# Substitutions in a minibinder designed against a DUF306 domain-containing protein

The target was a DUF306 domain-containing protein from Bacteroidota.

Target sequence: MKQRNNYLLLVLTIILFASCTNKETRTIAGNWEVLTVNDLSSFEYPADFFINLETMKIVGFSGCNRFFGSIKTLDNSLVFDKMGGTRKACPDMTSENLFLMAMQEVKSFSFNNENLQLLNENNEVLITLKSIAEEEEEE

Starting minibinder sequence: SDEMFEKVAEMFEQMKQMGPKERAEMFNKIMRMFSGDGNFDPERYGPDPDDPEYEYYFYDPDKGKRYYAPANQ

Backbone model:
């Protein structure tokens, strides 16, 4: 009786640890396309970027211009810093300006299913992203 | 990390006296430094080297410095 109950507790504990371990494999590294910036969800030229967590850097396209920068992240905190890029005028700069302003306010991130959300200091969503990495799966 | 951004600042100083094609090539070099060479797509993230309208900037808030290329008029 007691030994059987101990096996049930051990099996339950192992299952819970395995589940938590599997959930921790998602990463902010890779290629991302912007779906929303604040209330804006329709873009002629959506922004997209690549995050390299080995170098802690970002490079991307902001709608008209190109940009690069550094990343600081610990757990779910995320800050973009030391930004540079191109400055070219396009007929409509509104979405690029909103995107770049929102990027300066990012303080953390979370995942919603397969989508990445970038959050401000009040945990409000600033930017929603989808992965655009080519197939990570073999075959 | 400060060494990479000091190099970027130096590259911006050099870009001030380059023509449009050479500035675009230098910017692509910066972008490769940031992305890693195997992850950089110049068609996606590089400026058009034939477009003379591109200007370039870098802001290092730790030093309170802004860099522009070409030089501001």
């Amino acid at each position: 009786m007691k030994q059987r109950n101990n096996y049930l507790l051990l099996v339950l504990t192992i299952i819970l640890f395995a589940s938590c371990t599997n959930k921790e494999t998602r990463t902010i590294a890779g290629n991302w396309e912007v779906l929303t910036v604040n209330d804006l969800s329709s873009f002629e030229y959506p922004a997209d970027f690549f995050i390299n967590l080995e170098t802690m850097k970002i490079v991307g396209f902001s709608g008209c211009n190109r940009f690069f920068g550094s990343i600081k992240t610990l757990d779910n905190s995320l800050v973009f810093d030391k930004m540079g890029g191109t400055r070219k005028a396009c007929p409509d700069m509104t979405s690029e300006n909103l995107f770049l302003m929102a990027m300066q306010e990012v303080k953390s991130f979370s995942f919603n299913n397969e989508n990445l959300q970038l959050l401000n200091e009040n945990n409000e969503v600033l930017i929603t992203l989808k992965s655009i990495a080519e197939e990570e799966e073999e075959e | 990390s400060d060494e990479m951004f000091e190099k970027v600042a130096e590259m911006f100083e050099q870009m001030k006296q380059m023509g449009p094609k050479e500035r675009a090539e230098m910017f692509n070099k910066i972008m490769r430094m940031f992305s890693g060479d195997g992850n950089f797509d110049p068609e996606r993230y590089g400026p058009d080297p034939d477009d003379p309208e591109y200007e370039y900037y870098f802001y290092d808030p730790d030093k309170g410095k802004r860099y522009y290329a070409p030089a501001n008029q």

All structures and outcomes below were predicted by computation, and none was verified by experiment.

## Step 1: Y to K at position 59

Changing Y to K at position 59 left the variant behind the starting design in the prediction. Binder Y59, in the first strand, made a backbone-to-backbone hydrogen bond with target M83, and K59 kept it. The contacts therefore did not explain the decline. One possibility is that the aromatic ring supported the strand better than a flexible, charged side chain.

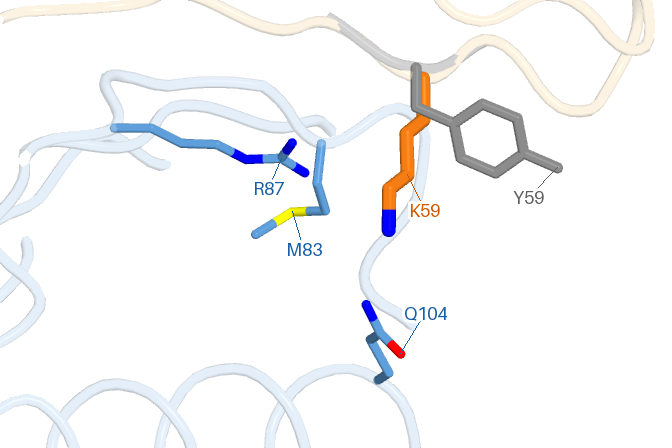
Y to K at binder position 59 beside target M83, R87 and Q104, with the old side chain in gray, the new one in orange and target residues in blue. Throughout, dashed lines are the polar contacts of just the one model drawn; some don't hold up in repeat predictions, and the text doesn't count them.

## Step 2: Y to I at position 45

With Y to I at position 45, the prediction came out about level with the running best, still the starting design. Binder Y45, in a loop, hydrogen-bonded to target D48 and lay against D48, F49, V59, G60 and F61. I45 touched only F61 and R66, making a backbone hydrogen bond to the latter. Binder F40 gained contact with target V59 and G60, and binder F58 with target G84, while binder S35 lost its contacts. This redistribution may have compensated for the missing ring. The substitution was not kept.

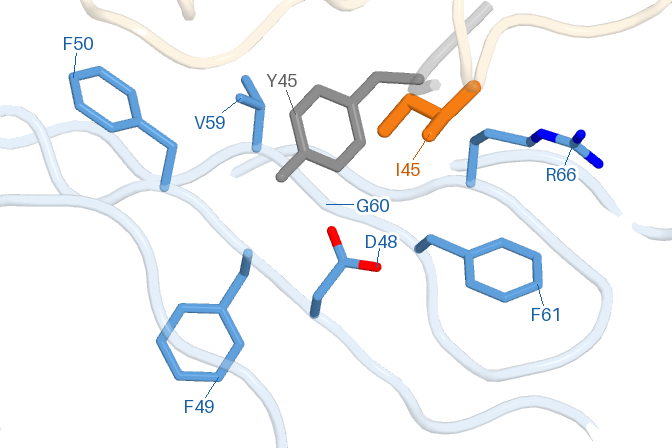
Y to I at binder position 45, with target D48, F49, F50, V59, G60, F61 and R66.

## Step 3: S to D at position 35 and D to K at position 62

Together, S to D at position 35 and D to K at position 62 came out behind in the prediction and were discarded. Binder S35, in the second helix, sat against target F50 and V59 and made a backbone hydrogen bond to N52, whereas D35 hardly reached any of them. Binder D62, in a loop, formed a salt bridge with target K82, though it also lay near the like-charged D81. K62 lost the bridge and approached the positive target K72. Either a carboxylate beside a hydrophobic patch or the charge reversal could have been responsible.

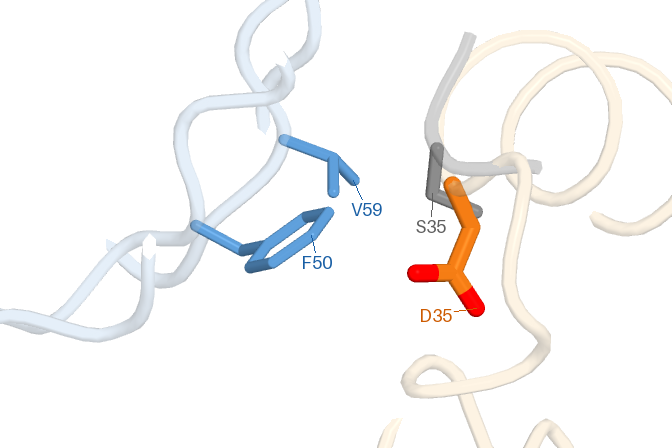
S to D at binder position 35, with target F50 and V59.

## Step 4: G to M at position 36 and Y to W at position 59

The variant carrying G to M at position 36 and Y to W at position 59 also fell behind the running best in the prediction. Binder M36, in the loop after the second helix, rested on target N52, which the glycine had only grazed. W59 kept the backbone bond to target M83 and added packing against it. However, binder S35 lost its contacts with target F50 and N52, and binder Y45 left target V59. The extra bulk may have displaced existing interactions, though the two effects could not be separated. Neither substitution was retained.

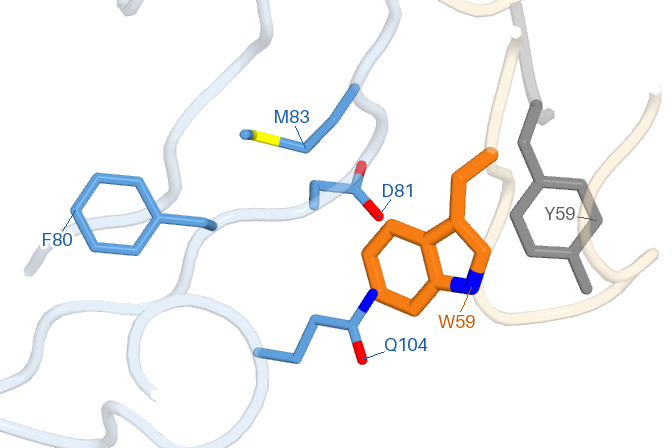
Y to W at binder position 59, with target F80, D81, M83 and Q104.

## Step 5: E to W at position 43

E to W at position 43 made no appreciable difference to the prediction and was not adopted. Binder E43, in a loop, only brushed target R66, and W43 found no lasting partner on the target. Binder Y45 lost contact with target V59, and binder G46 lost its backbone hydrogen bond to R66. A large aromatic group apparently had little to offer at this peripheral position.

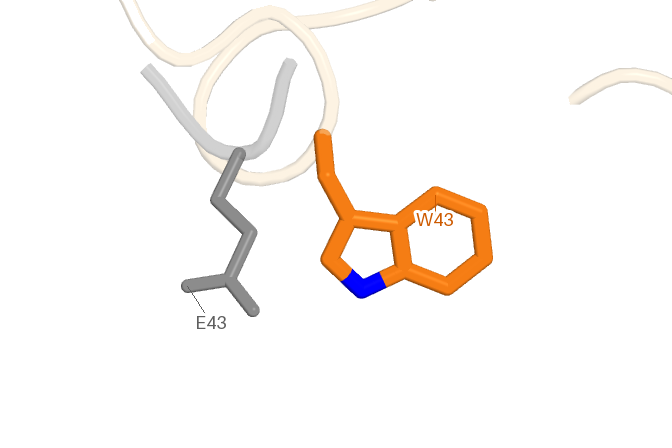
E to W at binder position 43, with no target residue near enough to be drawn.

## Step 6: F to M at position 5 and N to K at position 39

The combination of F to M at position 5 and N to K at position 39 came out ahead in the prediction and became the running best. In the binder's first helix, F5 had packed against target K57, S70 and K82. M5 kept these contacts and also reached G69. In the loop, binder K39 lay against target F50, as N39 had. Binder M4 gained contact with target T55, and binder F34 with target V59. The flexible methionine may have let the helix settle more closely, but neither substitution was tested alone.

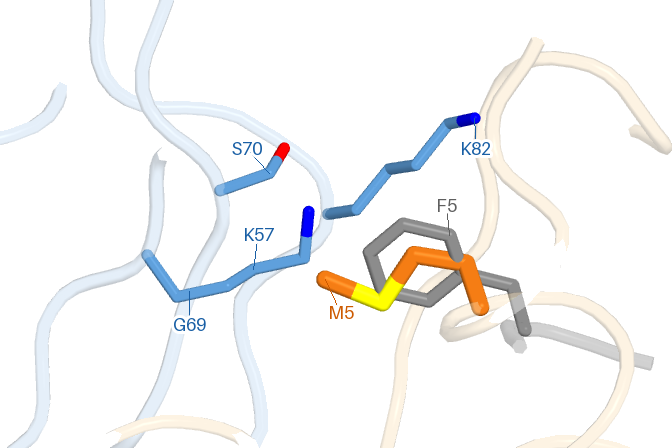
F to M at binder position 5, with target K57, G69, S70 and K82.

## Step 7: M to I at position 31

After M to I at position 31, the prediction stayed roughly even with the running best, which retained methionine. Binder M31, in the second helix, packed against target V59, F67 and F68, and I31 kept V59 and F68. Binder F40 gained contact with target G60, while the salt bridge from binder R44 to target D48 was among the contacts lost. The shorter, branched side chain seemed adequate, probably because it still covered the hydrophobic patch.

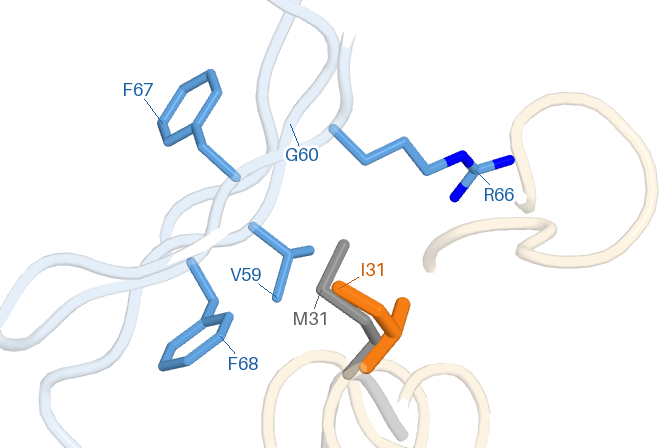
M to I at binder position 31, with target V59, G60, R66, F67 and F68.

## Step 8: F to L at position 34

F to L at position 34 put the design ahead in the prediction and was carried forward. Binder F34, in the second helix, had contacted target K57, V59, F68 and G69, with backbone hydrogen bonds to N52 and T55. L34 retained only the T55 bond and the packing on K57 and F68, but binder M5 now reached target F68 as well. Leucine, which is smaller and well suited to helices, may have allowed the two helices to share this surface more comfortably.

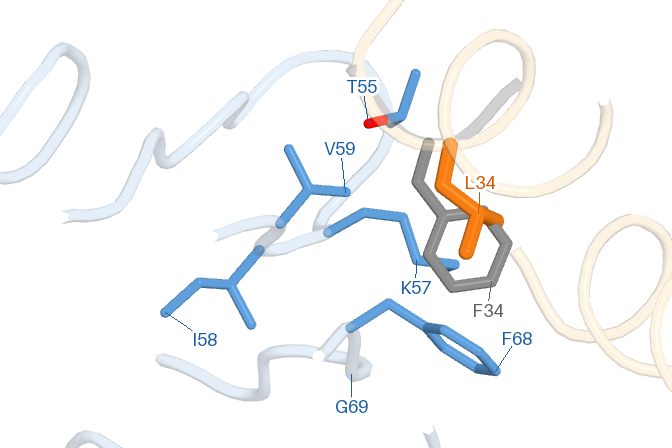
F to L at binder position 34, with target T55, K57, I58, V59, F68 and G69.

## Step 9: L to P at position 34

L to P at position 34 came out far behind in the prediction, so leucine stayed. Binder L34 had engaged target T55, K57 and F68, but the proline variant could not be placed on the target with confidence. Proline lacks a backbone amide hydrogen and restricts the chain, so it probably distorted the second helix while also removing leucine's packing.

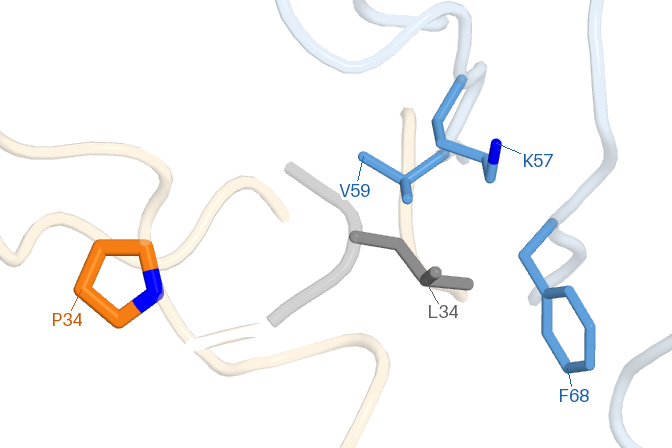
L to P at binder position 34, overlaid on the earlier design's pose, with target K57, V59 and F68.

## Step 10: D to Y at position 62 and Y to F at position 68

Pairing D to Y at position 62 with Y to F at position 68 left the prediction essentially unchanged, and neither was kept. Binder Y62 gave up the salt bridge to target K82 but still lay against that residue and hydrogen-bonded to target K72 and D81. Binder D60 also gained contact with K82. These interactions may have replaced the charge pair. Binder position 68, in the second strand, only skimmed target R87 with either side chain.

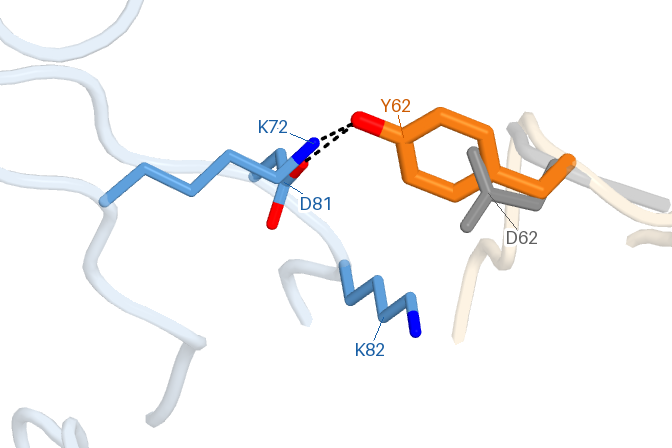
D to Y at binder position 62, with target K72, D81 and K82.

## Step 11: P to V at position 47

With P to V at position 47, the variant moved ahead in the prediction and became the running best. Binder P47, in a loop, had packed against target T86, whereas V47 made only glancing contact with R66 and T86. Nearby, binder Y45 gained packing on target F49, F50 and V59, although binder I30 left target F68 and binder S35 left V59. The benefit was plausibly indirect, with removal of the rigid proline letting the loop seat Y45 more fully.

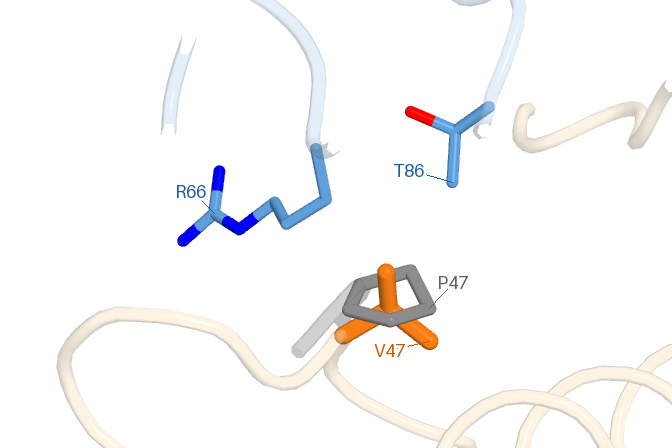
P to V at binder position 47, with target R66 and T86.

## Step 12: Y to G at position 45

The prediction placed Y to G at position 45 behind the running best, and tyrosine was retained. Binder Y45 had hydrogen-bonded to target D48 and spread across D48, F49, F50, V59, G60 and F61, whereas G45 scarcely touched R66. A new backbone hydrogen bond from binder R44 to target R66 did not make up the difference. Since isoleucine had been tolerated in an earlier design, the likely problem was the loss of hydrophobic bulk, perhaps with added loop flexibility.

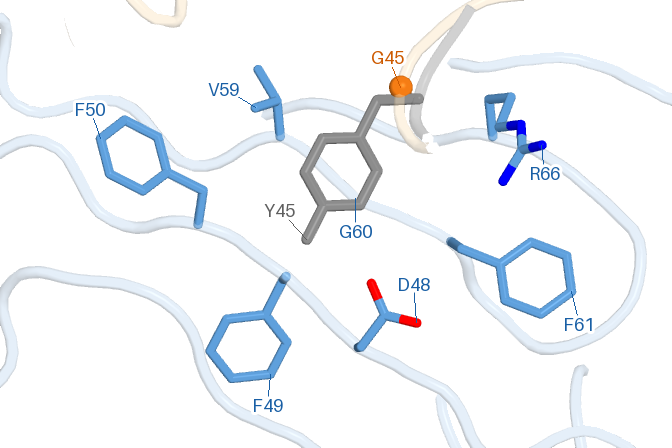
Y to G at binder position 45, with target D48, F49, F50, V59, G60, F61 and R66.

## Step 13: M to K at position 4

M to K at position 4 finished about level in the prediction and was not carried forward. Binder M4, in the first helix, touched target T55 and K57. K4 kept only T55, and binder I30 regained target F68. The contact between position 4 and K57 thus appeared dispensable, perhaps because binder M5 and L34 also covered that lysine.

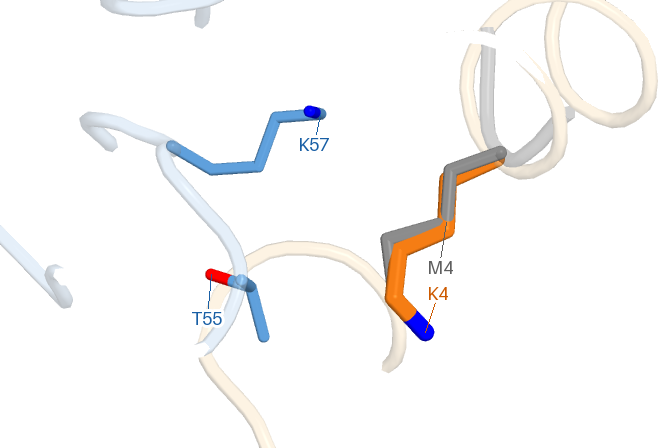
M to K at binder position 4, with target T55 and K57.

## Step 14: L to S at position 34 and Y to M at position 45

Introducing L to S at position 34 with Y to M at position 45 dropped the variant far behind in the prediction, and both were rejected. Binder S34 still touched target K57 but lost F68 and the backbone bond to T55. Binder M45 kept only target V59 from the tyrosine's broad footprint. The salt bridge between binder D51 and target K88 also disappeared. Thinning the packing at two sites at once probably explained the size of the decline, though the share of each was unknown.

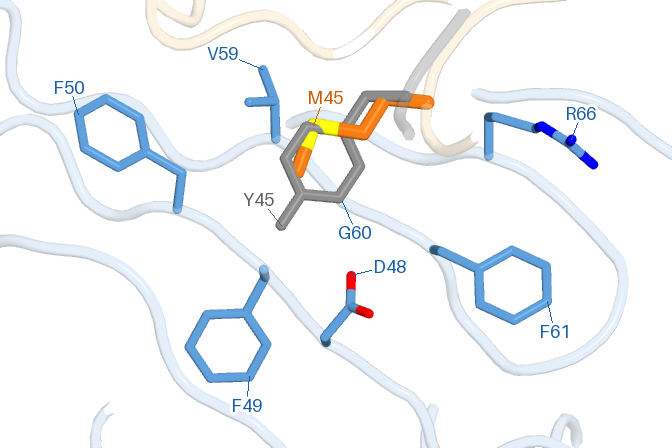
Y to M at binder position 45, with target D48, F49, F50, V59, G60, F61 and R66.

## Step 15: D to E at position 2

D to E at position 2 neither gained nor lost appreciable ground in the prediction, and aspartate stayed. Binder D2, at the start of the first helix, formed a salt bridge with target K82, which the longer E2 hardly reached. Binder M5 also lost contact with target G69. The bridge seemed to contribute little, as is common for charge pairs near a chain end.

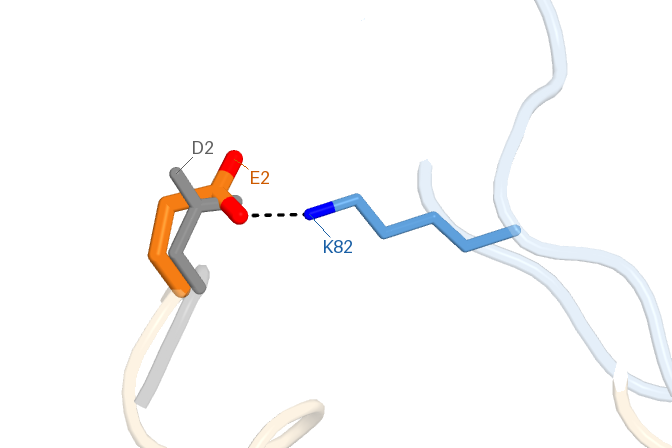
D to E at binder position 2, with target K82.

## Step 16: M to K at position 31

M to K at position 31 came out far behind the running best in the prediction and was discarded. Binder M31 had packed against target V59, R66 and F68, while the lysine variant yielded no reliable binding arrangement. Given the earlier tolerance of isoleucine, charge was the likely cause: lysine would have placed a positive group against a hydrophobic patch and near target R66.

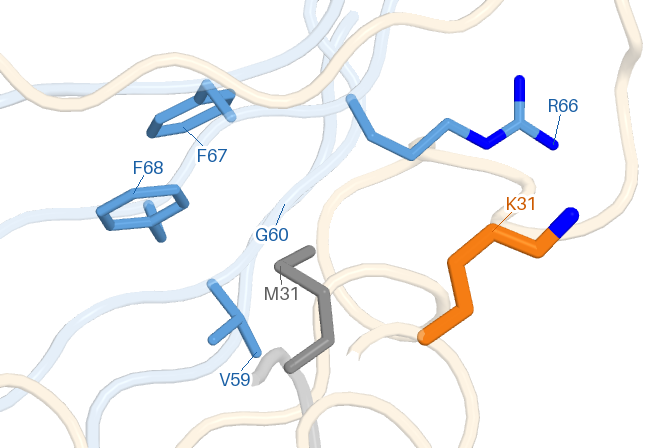
M to K at binder position 31, overlaid on the earlier design's pose, with target V59, G60, R66, F67 and F68.

## The final design

The best design overall was that of step 11, carrying F to M at position 5, F to L at position 34, N to K at position 39 and P to V at position 47. It came out far ahead of the starting design in the prediction, and its interface was modelled with confidence.

Final minibinder sequence: SDEMMEKVAEMFEQMKQMGPKERAEMFNKIMRMLSGDGKFDPERYGVDPDDPEYEYYFYDPDKGKRYYAPANQ

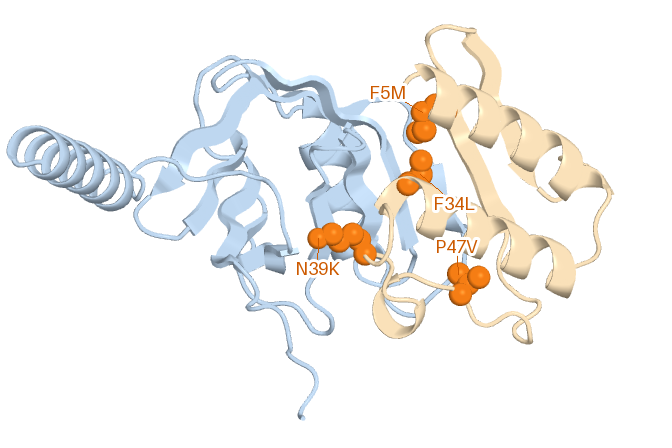
The whole final complex, with the target in pale blue, the binder in pale orange and the side chains that differ from the start as orange spheres.

## What the predictions favored for this target

The predictions favored hydrophobic coverage of the target strands around V59 and F68. Binder M5, V8, F12, F27, M31, L34 and F58 all converged on target F68. Position 31 accepted methionine or isoleucine, and leucine was preferred to phenylalanine at position 34. Methionine at position 5 and lysine at position 39 were supported only as a pair. Beside target D48 to F50 and V59 to F61, binder position 45 called for a substantial hydrophobic side chain, with tyrosine giving the widest coverage, and valine was favored over proline at nearby position 47.

The modelled interface also relied throughout on strand pairing, with backbone hydrogen bonds from binder E55, Y57 and Y59 to target R87, G85 and M83, respectively. Tyrosine remained the favored residue at position 59. Salt bridges joined the binder to target D48, K82 and K88, but those from binder D2, R44 and D62 could each be lost with little predicted cost. Positions 4 and 43 were also permissive.

The predictions argued most strongly against lysine at position 31, proline at position 34, and serine at 34 combined with methionine at 45. They also disfavored glycine at 45, lysine at 59, aspartate at 35 paired with lysine at 62, and methionine at 36 paired with tryptophan at 59.